# Nanobody mutations against a Burkholderiales DUF3168 domain-containing protein

Target, a DUF3168 domain-containing protein from Burkholderiales: MSIEPEIYSLLNTLAGGHVYPDATPDDPVFPCIVYQQVGGEAYEYLERKLPDHEHSRIQISVWAQTRDEVGPIARAARKAIIENTNFSSVETYGAPVWLYEEALGLYGSRQDFGIWLKIS

Starting nanobody, numbered sequentially along its chain: EVQLVESGGGVVQPGGSLRLSCAASGFTFSNDILYWYRQAAGIERELIARINFAGRAVYVDSVKGRFTISRDNSENTMYLQMNSLRAEDTGLYYCAKTGLFTIYDITAIWGQGTLVTVSS

Here is the predicted structure of the unmutated complex.
Amino acid sequence: MSIEPEIYSLLNTLAGGHVYPDATPDDPVFPCIVYQQVGGEAYEYLERKLPDHEHSRIQISVWAQTRDEVGPIARAARKAIIENTNFSSVETYGAPVWLYEEALGLYGSRQDFGIWLKIS
Amino acid sequence: EVQLVESGGGVVQPGGSLRLSCAASGFTFSNDILYWYRQAAGIERELIARINFAGRAVYVDSVKGRFTISRDNSENTMYLQMNSLRAEDTGLYYCAKTGLFTIYDITAIWGQGTLVTVSS
Repeated sequence: MSIEPEIYSLLNTLAGGHVYPDATPDDPVFPCIVYQQVGGEAYEYLERKLPDHEHSRIQISVWAQTRDEVGPIARAARKAIIENTNFSSVETYGAPVWLYEEALGLYGSRQDFGIWLKIS
Repeated sequence: EVQLVESGGGVVQPGGSLRLSCAASGFTFSNDILYWYRQAAGIERELIARINFAGRAVYVDSVKGRFTISRDNSENTMYLQMNSLRAEDTGLYYCAKTGLFTIYDITAIWGQGTLVTVSS
């Protein structure tokens, strides 16, 4: 399986379905979620085979017009990723970072995950 | 395509009033936060007011009590009522909305601006 379709399937019921890879369209509806694969690790096994697992680093941002909207969505996204049984393991890189663009009146959060999944 | 068109600028004496309009198209106007910025010669563009989808307005201190931002969702138009104008209010006035969102960044979509000159 591929990481990005799996991430979308986990998140697409959140934020009213406003879930986008890499960037929103120019007219996003709030709340919304942006996610992006920003790297990962590859391993060579001692047996000189291709790895049977893939590591991806995924960043997720939640954006909303109120702080009260951001928290529940960020927690639901974190829960969905950590509890997904299709992932072999999930690493978290600390707590979510809260974002506030006071001049723009927008609130957000950003979280990073390291995700291992079996290559089919 | 998102478009924002400002109008209503002109020349007024100190203490005078102007009402600026921002006609919007190409997006769901009623769902967005909308912004007024101004730019005086030799100065960076500065945010002066914003209004959210529910009509809640926030102002910078220098215009608070003198300027009123409003919106008419049926006409897809935002307004800036400017009272008690001062020479320091001279500049190009832009309406703006957020464009796309990434993991980190928020872009902006701008109108072309309308000139306000306050001179004795």

All structures and outcomes described here were predicted by computation, and none was measured in an experiment.

## CDR3 and the target's strands

Round 1 combined T102S and I103P in the binder's CDR3. In the starting design, which was the first baseline, the backbone of T102 hydrogen-bonded to target W63. I103 lay against target V34, Y35, Q36, Q59, I60 and R110, and its backbone bonded to target S61. The double mutant was expected to be a far weaker binder, and it could not be placed reliably on the target. Proline may have distorted the loop, but this round could not separate the two mutations.

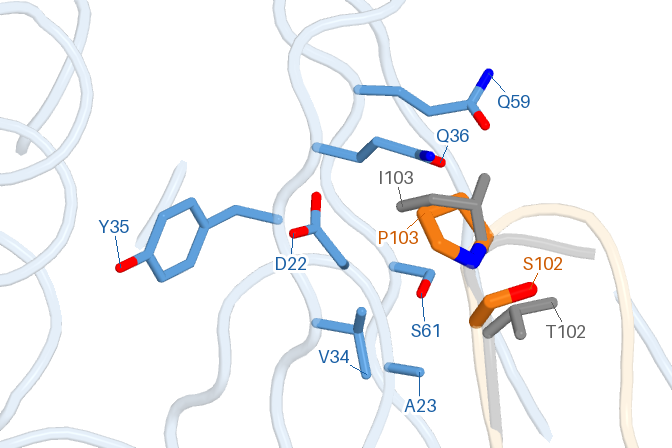
T102S and I103P, with old side chains in gray, new ones in orange and target residues including V34, Q36, Q59 and S61 in blue. The close-ups each come from a single predicted structure, whose polar contacts are dashed; the text goes by what most predictions agree on, which may be fewer bonds.

## CDR2 and CDR3 around target W63, Q65 and E102 to G105

Round 2 made R50K in CDR2. The arginine had hydrogen-bonded to the backbone of target E102 and A103 while resting on target L104 and G105. By the score, the variant was far inferior to the baseline, and its binding mode was uncertain. Lysine keeps the positive charge, so the site probably depended on arginine's longer reach and its ability to donate hydrogen bonds in several directions.

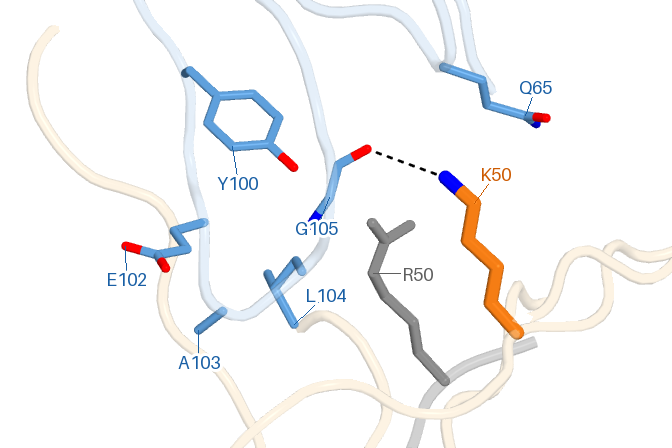
R50K beside target E102, A103, L104 and G105.

In round 3, T102N replaced the CDR3 threonine whose backbone bonded to target W63. This was expected to hurt badly, and no dependable complex emerged. A backbone contact does not by itself explain a side-chain preference, although threonine's branched shape may have helped to hold the loop in position.

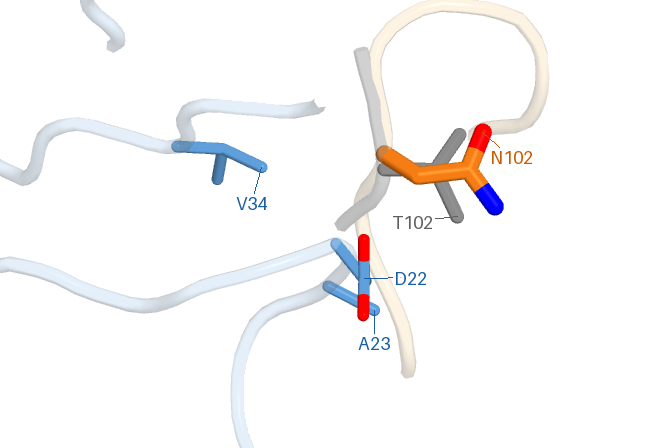
T102N near target D22, A23 and V34.

Round 4 tested F53N in CDR2, where the phenyl ring had leaned on target Q65. The score was essentially unchanged, and the baseline kept its phenylalanine. N53 only grazed Q65, which suggested that the ring's contact with this polar residue had contributed little.

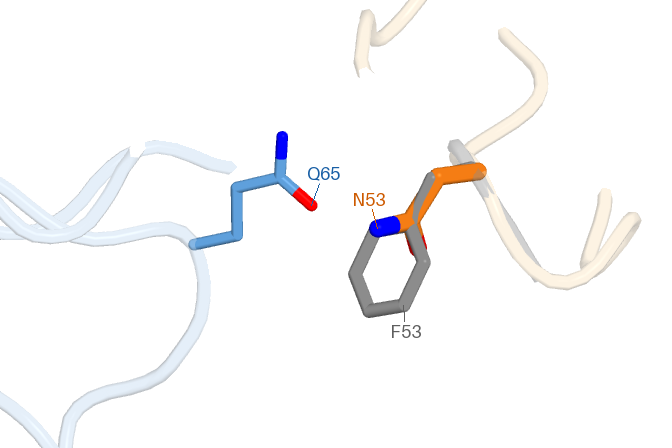
F53N next to target Q65.

## Target L104 and the strand surface around Q59

Round 5 paired Y35K in CDR1 with T102H in CDR3. Binder Y35 had both pressed against target L104 and hydrogen-bonded to its backbone, while T102 had its backbone bond to target W63. The result was expected to be a much weaker binder, with no trustworthy placement on the target. A charge beside the leucine or a ring within the CDR3 loop could each have been responsible.

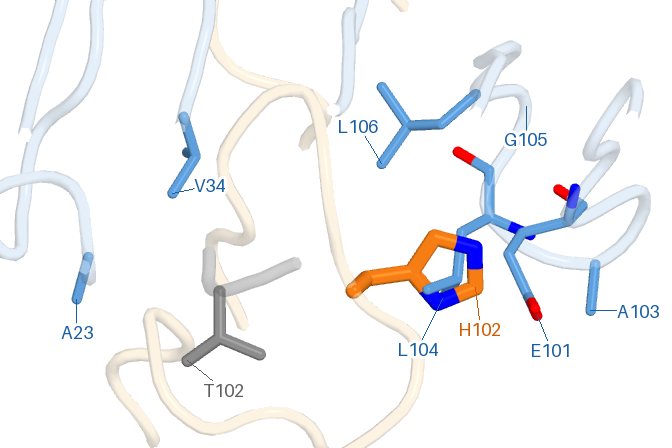
T102H, with the variant overlaid on the baseline's pose and target A23, V34 and L104 among the residues drawn.

Round 6 introduced I103H at the CDR3 position that spanned target V34 to Q36, Q59, I60 and R110. Histidine was far inferior by the score, and the prediction did not settle on a complex. A flat, polar ring probably fitted poorly where a compact aliphatic group had sat.

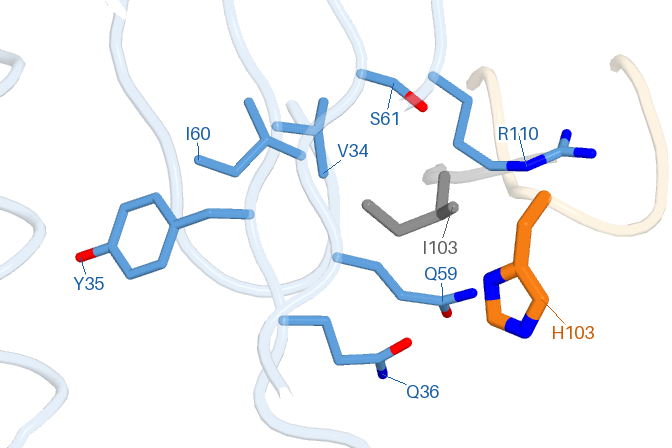
I103H overlaid on the baseline's pose, among target V34, Y35, Q36, Q59, S61 and R110.

Round 7 took I103P alone, changing the residue that covered those same strands and bonded through its backbone to target S61. The mutation was expected to hurt severely and left no reliable contacts to inspect. Proline lacks a backbone NH, restricts the chain's conformation and reaches less far than isoleucine, any of which could have mattered. It was enough to produce a loss like that of round 1, so the effect of T102S remained unknown.

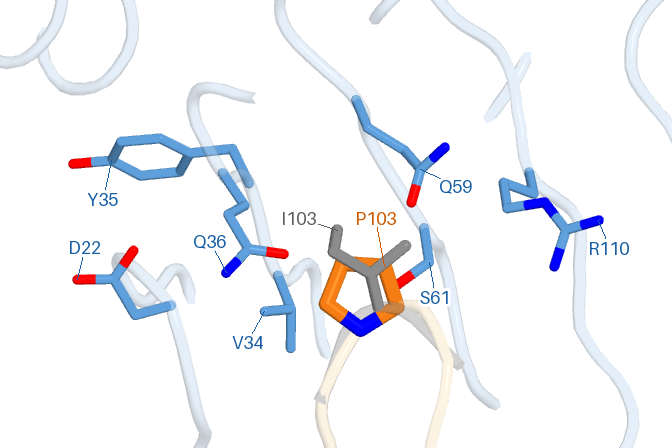
I103P with target V34, Y35, Q36, Q59 and S61.

## The acidic loop at target D26 and D27

Round 8 made D32Q in CDR1, where the binder's aspartate had sat close to another negative charge, target D27. The variant was expected to be a stronger binder and became the baseline. Q32 hydrogen-bonded to D27 and to the backbone of target P28. The likely explanation was that a neutral amide removed the repulsion and also supplied hydrogen-bond donors, which a carboxylate lacks.

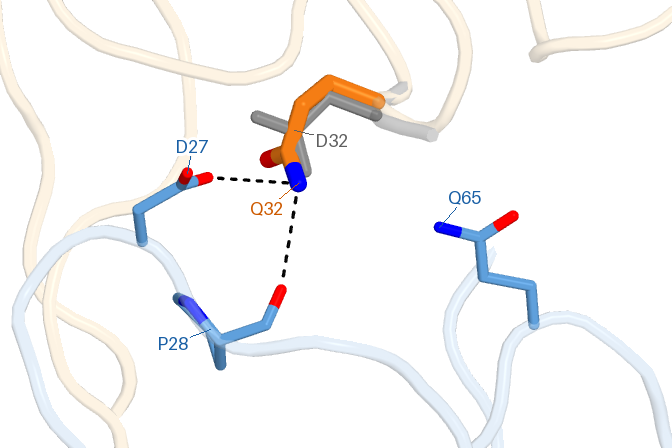
D32Q beside target D27, P28 and Q65.

In round 9, Y35W in CDR1 came together with K97Y in CDR3. Binder Y35 had contacted both the side chain and the backbone of target L104. K97 had formed a salt bridge with target D27 and a hydrogen bond to the backbone of target D26. The pair was far inferior to the new baseline by the score, and its position on the target was unresolved. Tryptophan removed a hydroxyl and added bulk, while tyrosine removed a complementary charge, so either was a plausible cause.

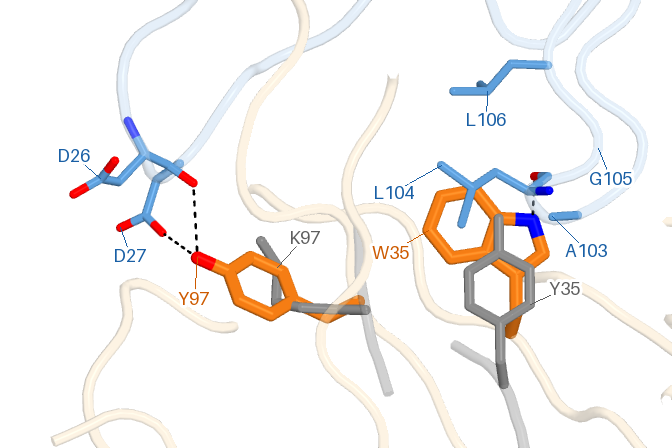
Y35W and K97Y with target D26, D27, A103 and L104.

## The hydrophobic residues of CDR3

Round 10 tried I103Y. In the baseline, the isoleucine lay across target V34 to Q36, Q59, I60 and R110, with backbone hydrogen bonds to target S61 and R110. A far weaker binder was expected, and no convincing complex was found. Taken with histidine, this suggested that the site had little room for an aromatic ring.

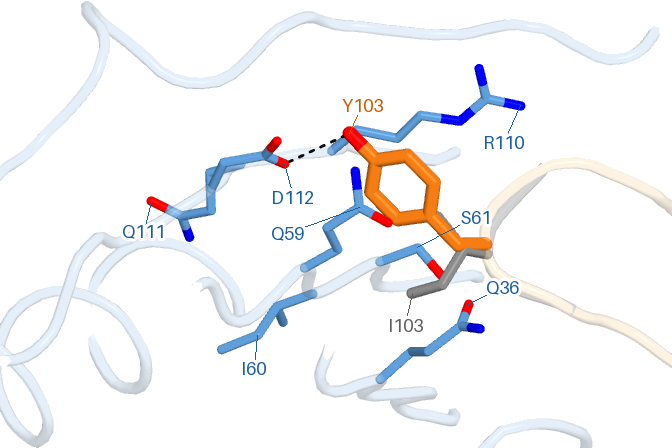
I103Y among target Q36, Q59, I60, S61 and R110.

Round 11 tried F101I, two residues earlier in the loop. The phenylalanine had touched target P28, F30, W63 and L106, and its backbone had hydrogen-bonded to target T24. This mutation was expected to help greatly, and it joined D32Q in the baseline.

I101 kept the bonds to T24 and the contacts with P28, F30 and W63, although it no longer reached L106. Binder T98 now met target F30, and the backbone of binder I33 bonded to target Q65. Meanwhile, binder K97 lost its bond to target D26, T102 its bond to target W63, and I103 its contact with target Y35. The smaller, branched side chain may have let the binder sit more comfortably against this hydrophobic patch, but the exchange of contacts did not clearly explain so large a gain.

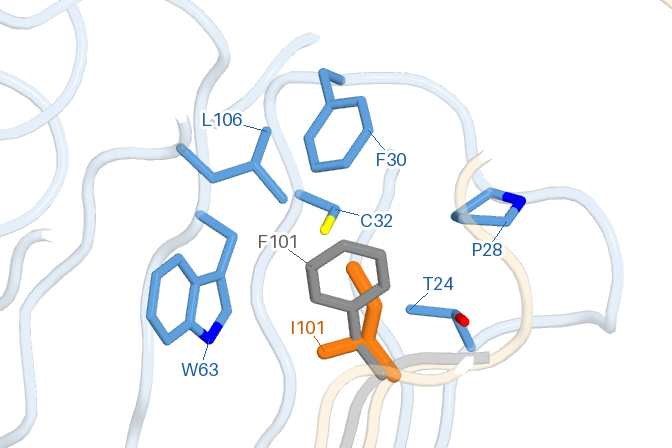
F101I with target T24, P28, F30, W63 and L106.

## Contacts along target D26 to F30 and E102 to G105

Round 12 combined R50Y in CDR2 with T98D in CDR3. R50 had bonded to the backbone of target E102 and A103, and T98 had rested on target F30. The combination was far inferior by the score and gave no credible binding geometry. Losing arginine's hydrogen bonds and placing a carboxylate against a phenyl ring could both have contributed.

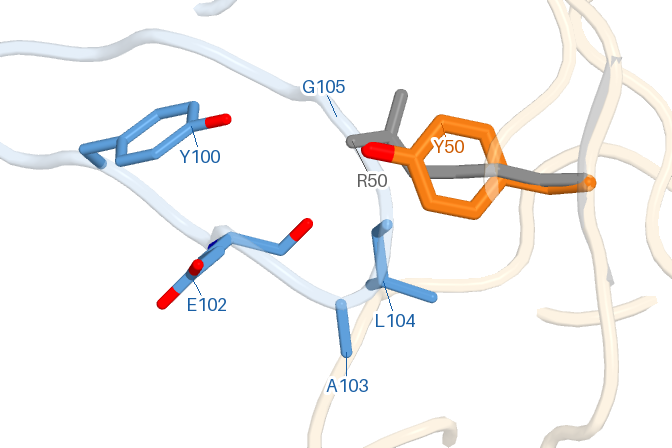
R50Y, with the variant superimposed on the baseline's pose, near target E102, A103, L104 and G105.

Round 13 made G26D in CDR1 and T98Y in CDR3. The glycine had only brushed target D27, whereas the threonine lay against target F30. Together the mutations were expected to hurt a great deal. Binder D26 found no stable partner, and Y98 touched target P28 and F30. Binder I103 regained target Y35, but the hydrogen bonds from binder I33 to target Q65 and from R50 to target A103 disappeared. The larger ring may have shifted the binder, or the new acid may have been repelled by the acidic loop.

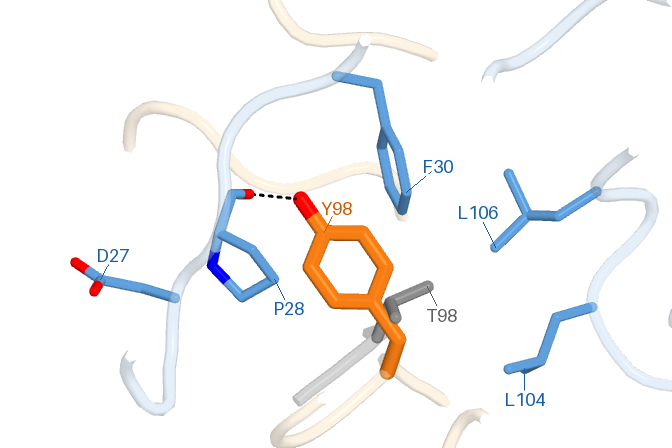
T98Y near target D27, P28 and F30.

In round 14, R50I replaced the arginine that lay along target E102 to G105 and bonded to the backbone there. The variant was expected to be a much weaker binder, and its orientation could not be established. Isoleucine is short and has no side-chain donor, so it presumably could not engage the target's carbonyls.

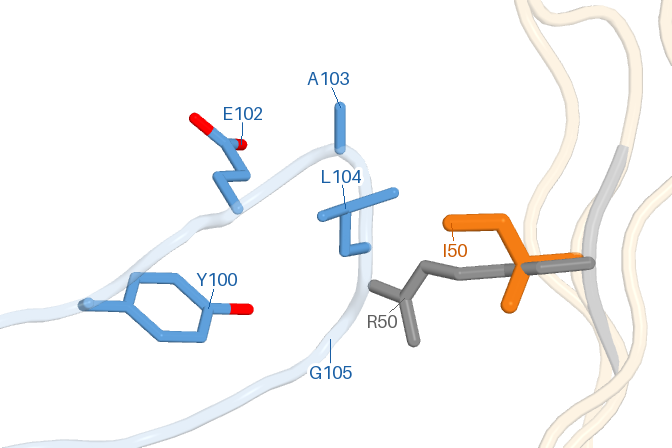
R50I superimposed on the baseline's pose, beside target Y100 and E102 to G105.

Round 15 shortened a CDR3 side chain with I109V, at a position that made only glancing contact with target D26. The change was expected neither to help nor to hurt, and it was not carried forward. Valine touched D26 just as lightly, as would suit a peripheral position where one carbon mattered little.

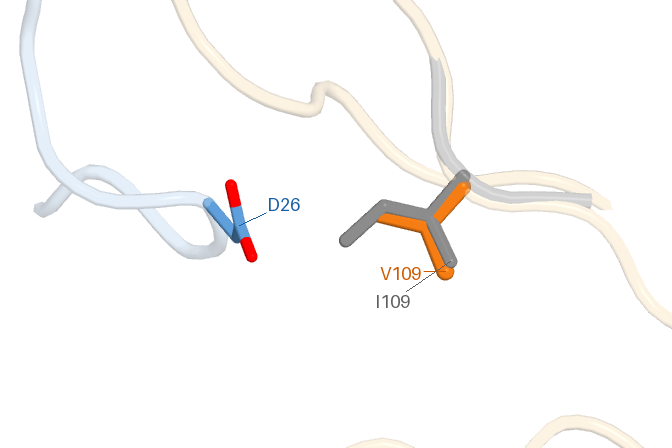
I109V next to target D26.

Round 16 changed the CDR1 tyrosine alone, with Y35H. Binder Y35 had lain against target L104 and hydrogen-bonded to its backbone. By the score, histidine was far inferior. H35 still touched L104 but bonded to the backbone of target A103 instead, as did binder Y37. Binder L47 lost its contact with A103, and R50 lost its contact with L104. The shorter ring appeared to rearrange this patch, with the new hydrogen bonds failing to make up for the original fit.

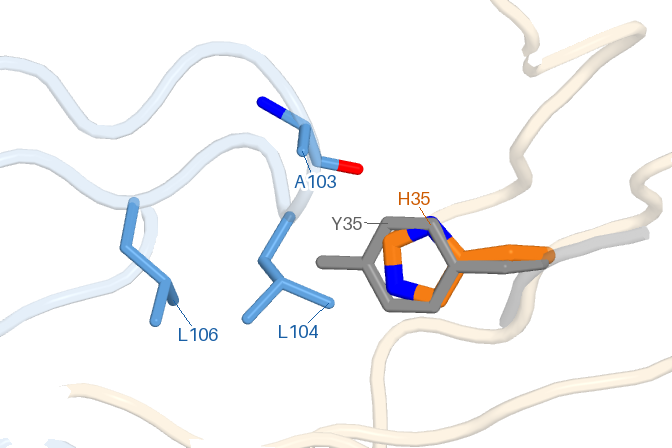
Y35H with target A103, L104 and L106.

Round 17 isolated R50Y, again replacing the arginine that bonded to target E102 and A103 and covered target L104 and G105. It was expected to hurt heavily. Y50 retained only the contact with G105. Elsewhere, binder Q32 and K97 picked up bonds to the backbone of target P28 and D26, respectively, but K97 lost its salt bridge to target D27, and binder N31 and I33 lost their bonds to target Q65. As with lysine and isoleucine, the likeliest deficit was the missing guanidinium group.

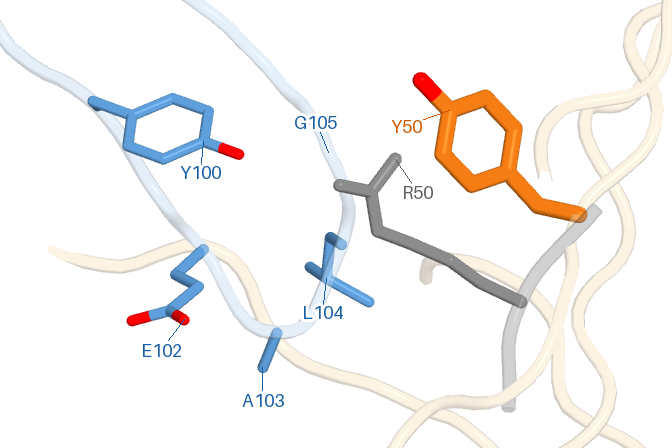
R50Y alongside target E102, A103, L104 and G105.

## Target Q65, L104 and the neighboring strands

Round 18 paired F53T in CDR2 with A108L in CDR3. In this baseline F53 rested on target Q65 and T66, while A108 had no consistent contact with the target. The double mutant was superior by the score, and both mutations entered the baseline.

T53 stayed against Q65 and hydrogen-bonded to it through both side chain and backbone, and L108 reached target L104. Binder T28 and Q32 gained contacts with target D27, and N31 met target V29. The bonds from binder N31 and I33 to Q65 were lost, as was the K97 salt bridge. A polar partner for the glutamine and a hydrophobic partner for the leucine were both plausible benefits, but neither mutation was tested alone.

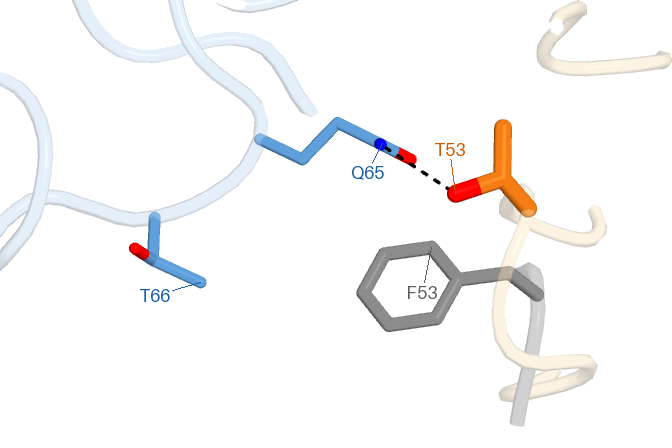
F53T beside target Q65 and T66.

Round 19 made I103V in CDR3, where the isoleucine now touched target V34, Y35, Q36 and Q59. The variant was expected to bind about as strongly as the baseline, which kept I103. Valine preserved those contacts, touched target S61 and made backbone hydrogen bonds to target S61 and R110, while binder Y104 came against target Q59. Unlike histidine, proline and tyrosine, it shares isoleucine's branched aliphatic shape, which was probably what the site required.

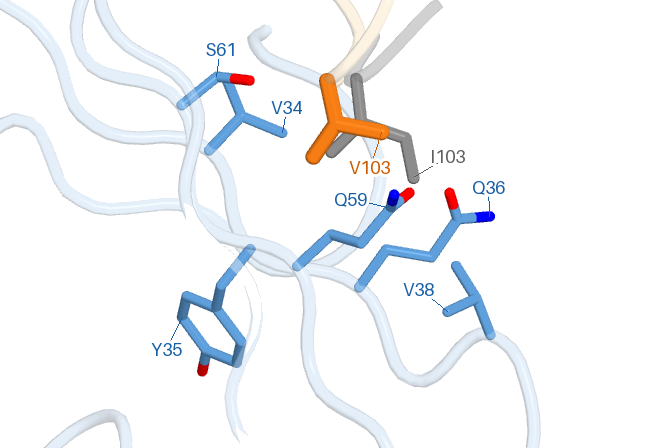
I103V among target V34, Y35, Q36, Q59 and S61.

## The whole interface

The best design carried D32Q, F53T, F101I and A108L, and it was expected to be a far stronger binder than the starting nanobody.

Its sequence: EVQLVESGGGVVQPGGSLRLSCAASGFTFSNQILYWYRQAAGIERELIARINTAGRAVYVDSVKGRFTISRDNSENTMYLQMNSLRAEDTGLYYCAKTGLITIYDITLIWGQGTLVTVSS

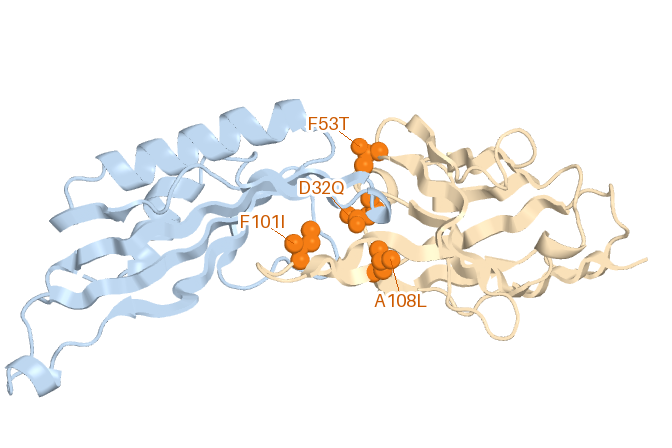
The final complex, with the target in pale blue, the binder in pale orange and the side chains that differ from the start as orange spheres.

The predictions favored branched aliphatic side chains at the center of the binder's CDR3. Isoleucine was much preferred to phenylalanine at position 101, against target P28, F30 and W63, and either isoleucine or valine suited position 103 on the target's strands. Between them, threonine was favored over asparagine at 102, although the contacts did not show why.

Along target E102 to G105, the predictions favored binder R50 and Y35, whose side chains could hydrogen-bond to the target's backbone while covering L104. At the acidic loop they favored a neutral donor, Q32, and the best design retained K97 nearby. A small polar residue at 53, facing target Q65, and a leucine at 108, facing target L104, were supported only as a pair. Binder position 109 tolerated a smaller side chain.

The single mutations argued against an acid at binder position 32, histidine at 35, aromatic rings or proline at 103, and every tested replacement for R50, even lysine. Changes at binder positions 26, 97 and 98 appeared only in strongly disfavored pairs, so the predictions gave a more tentative case for leaving them alone.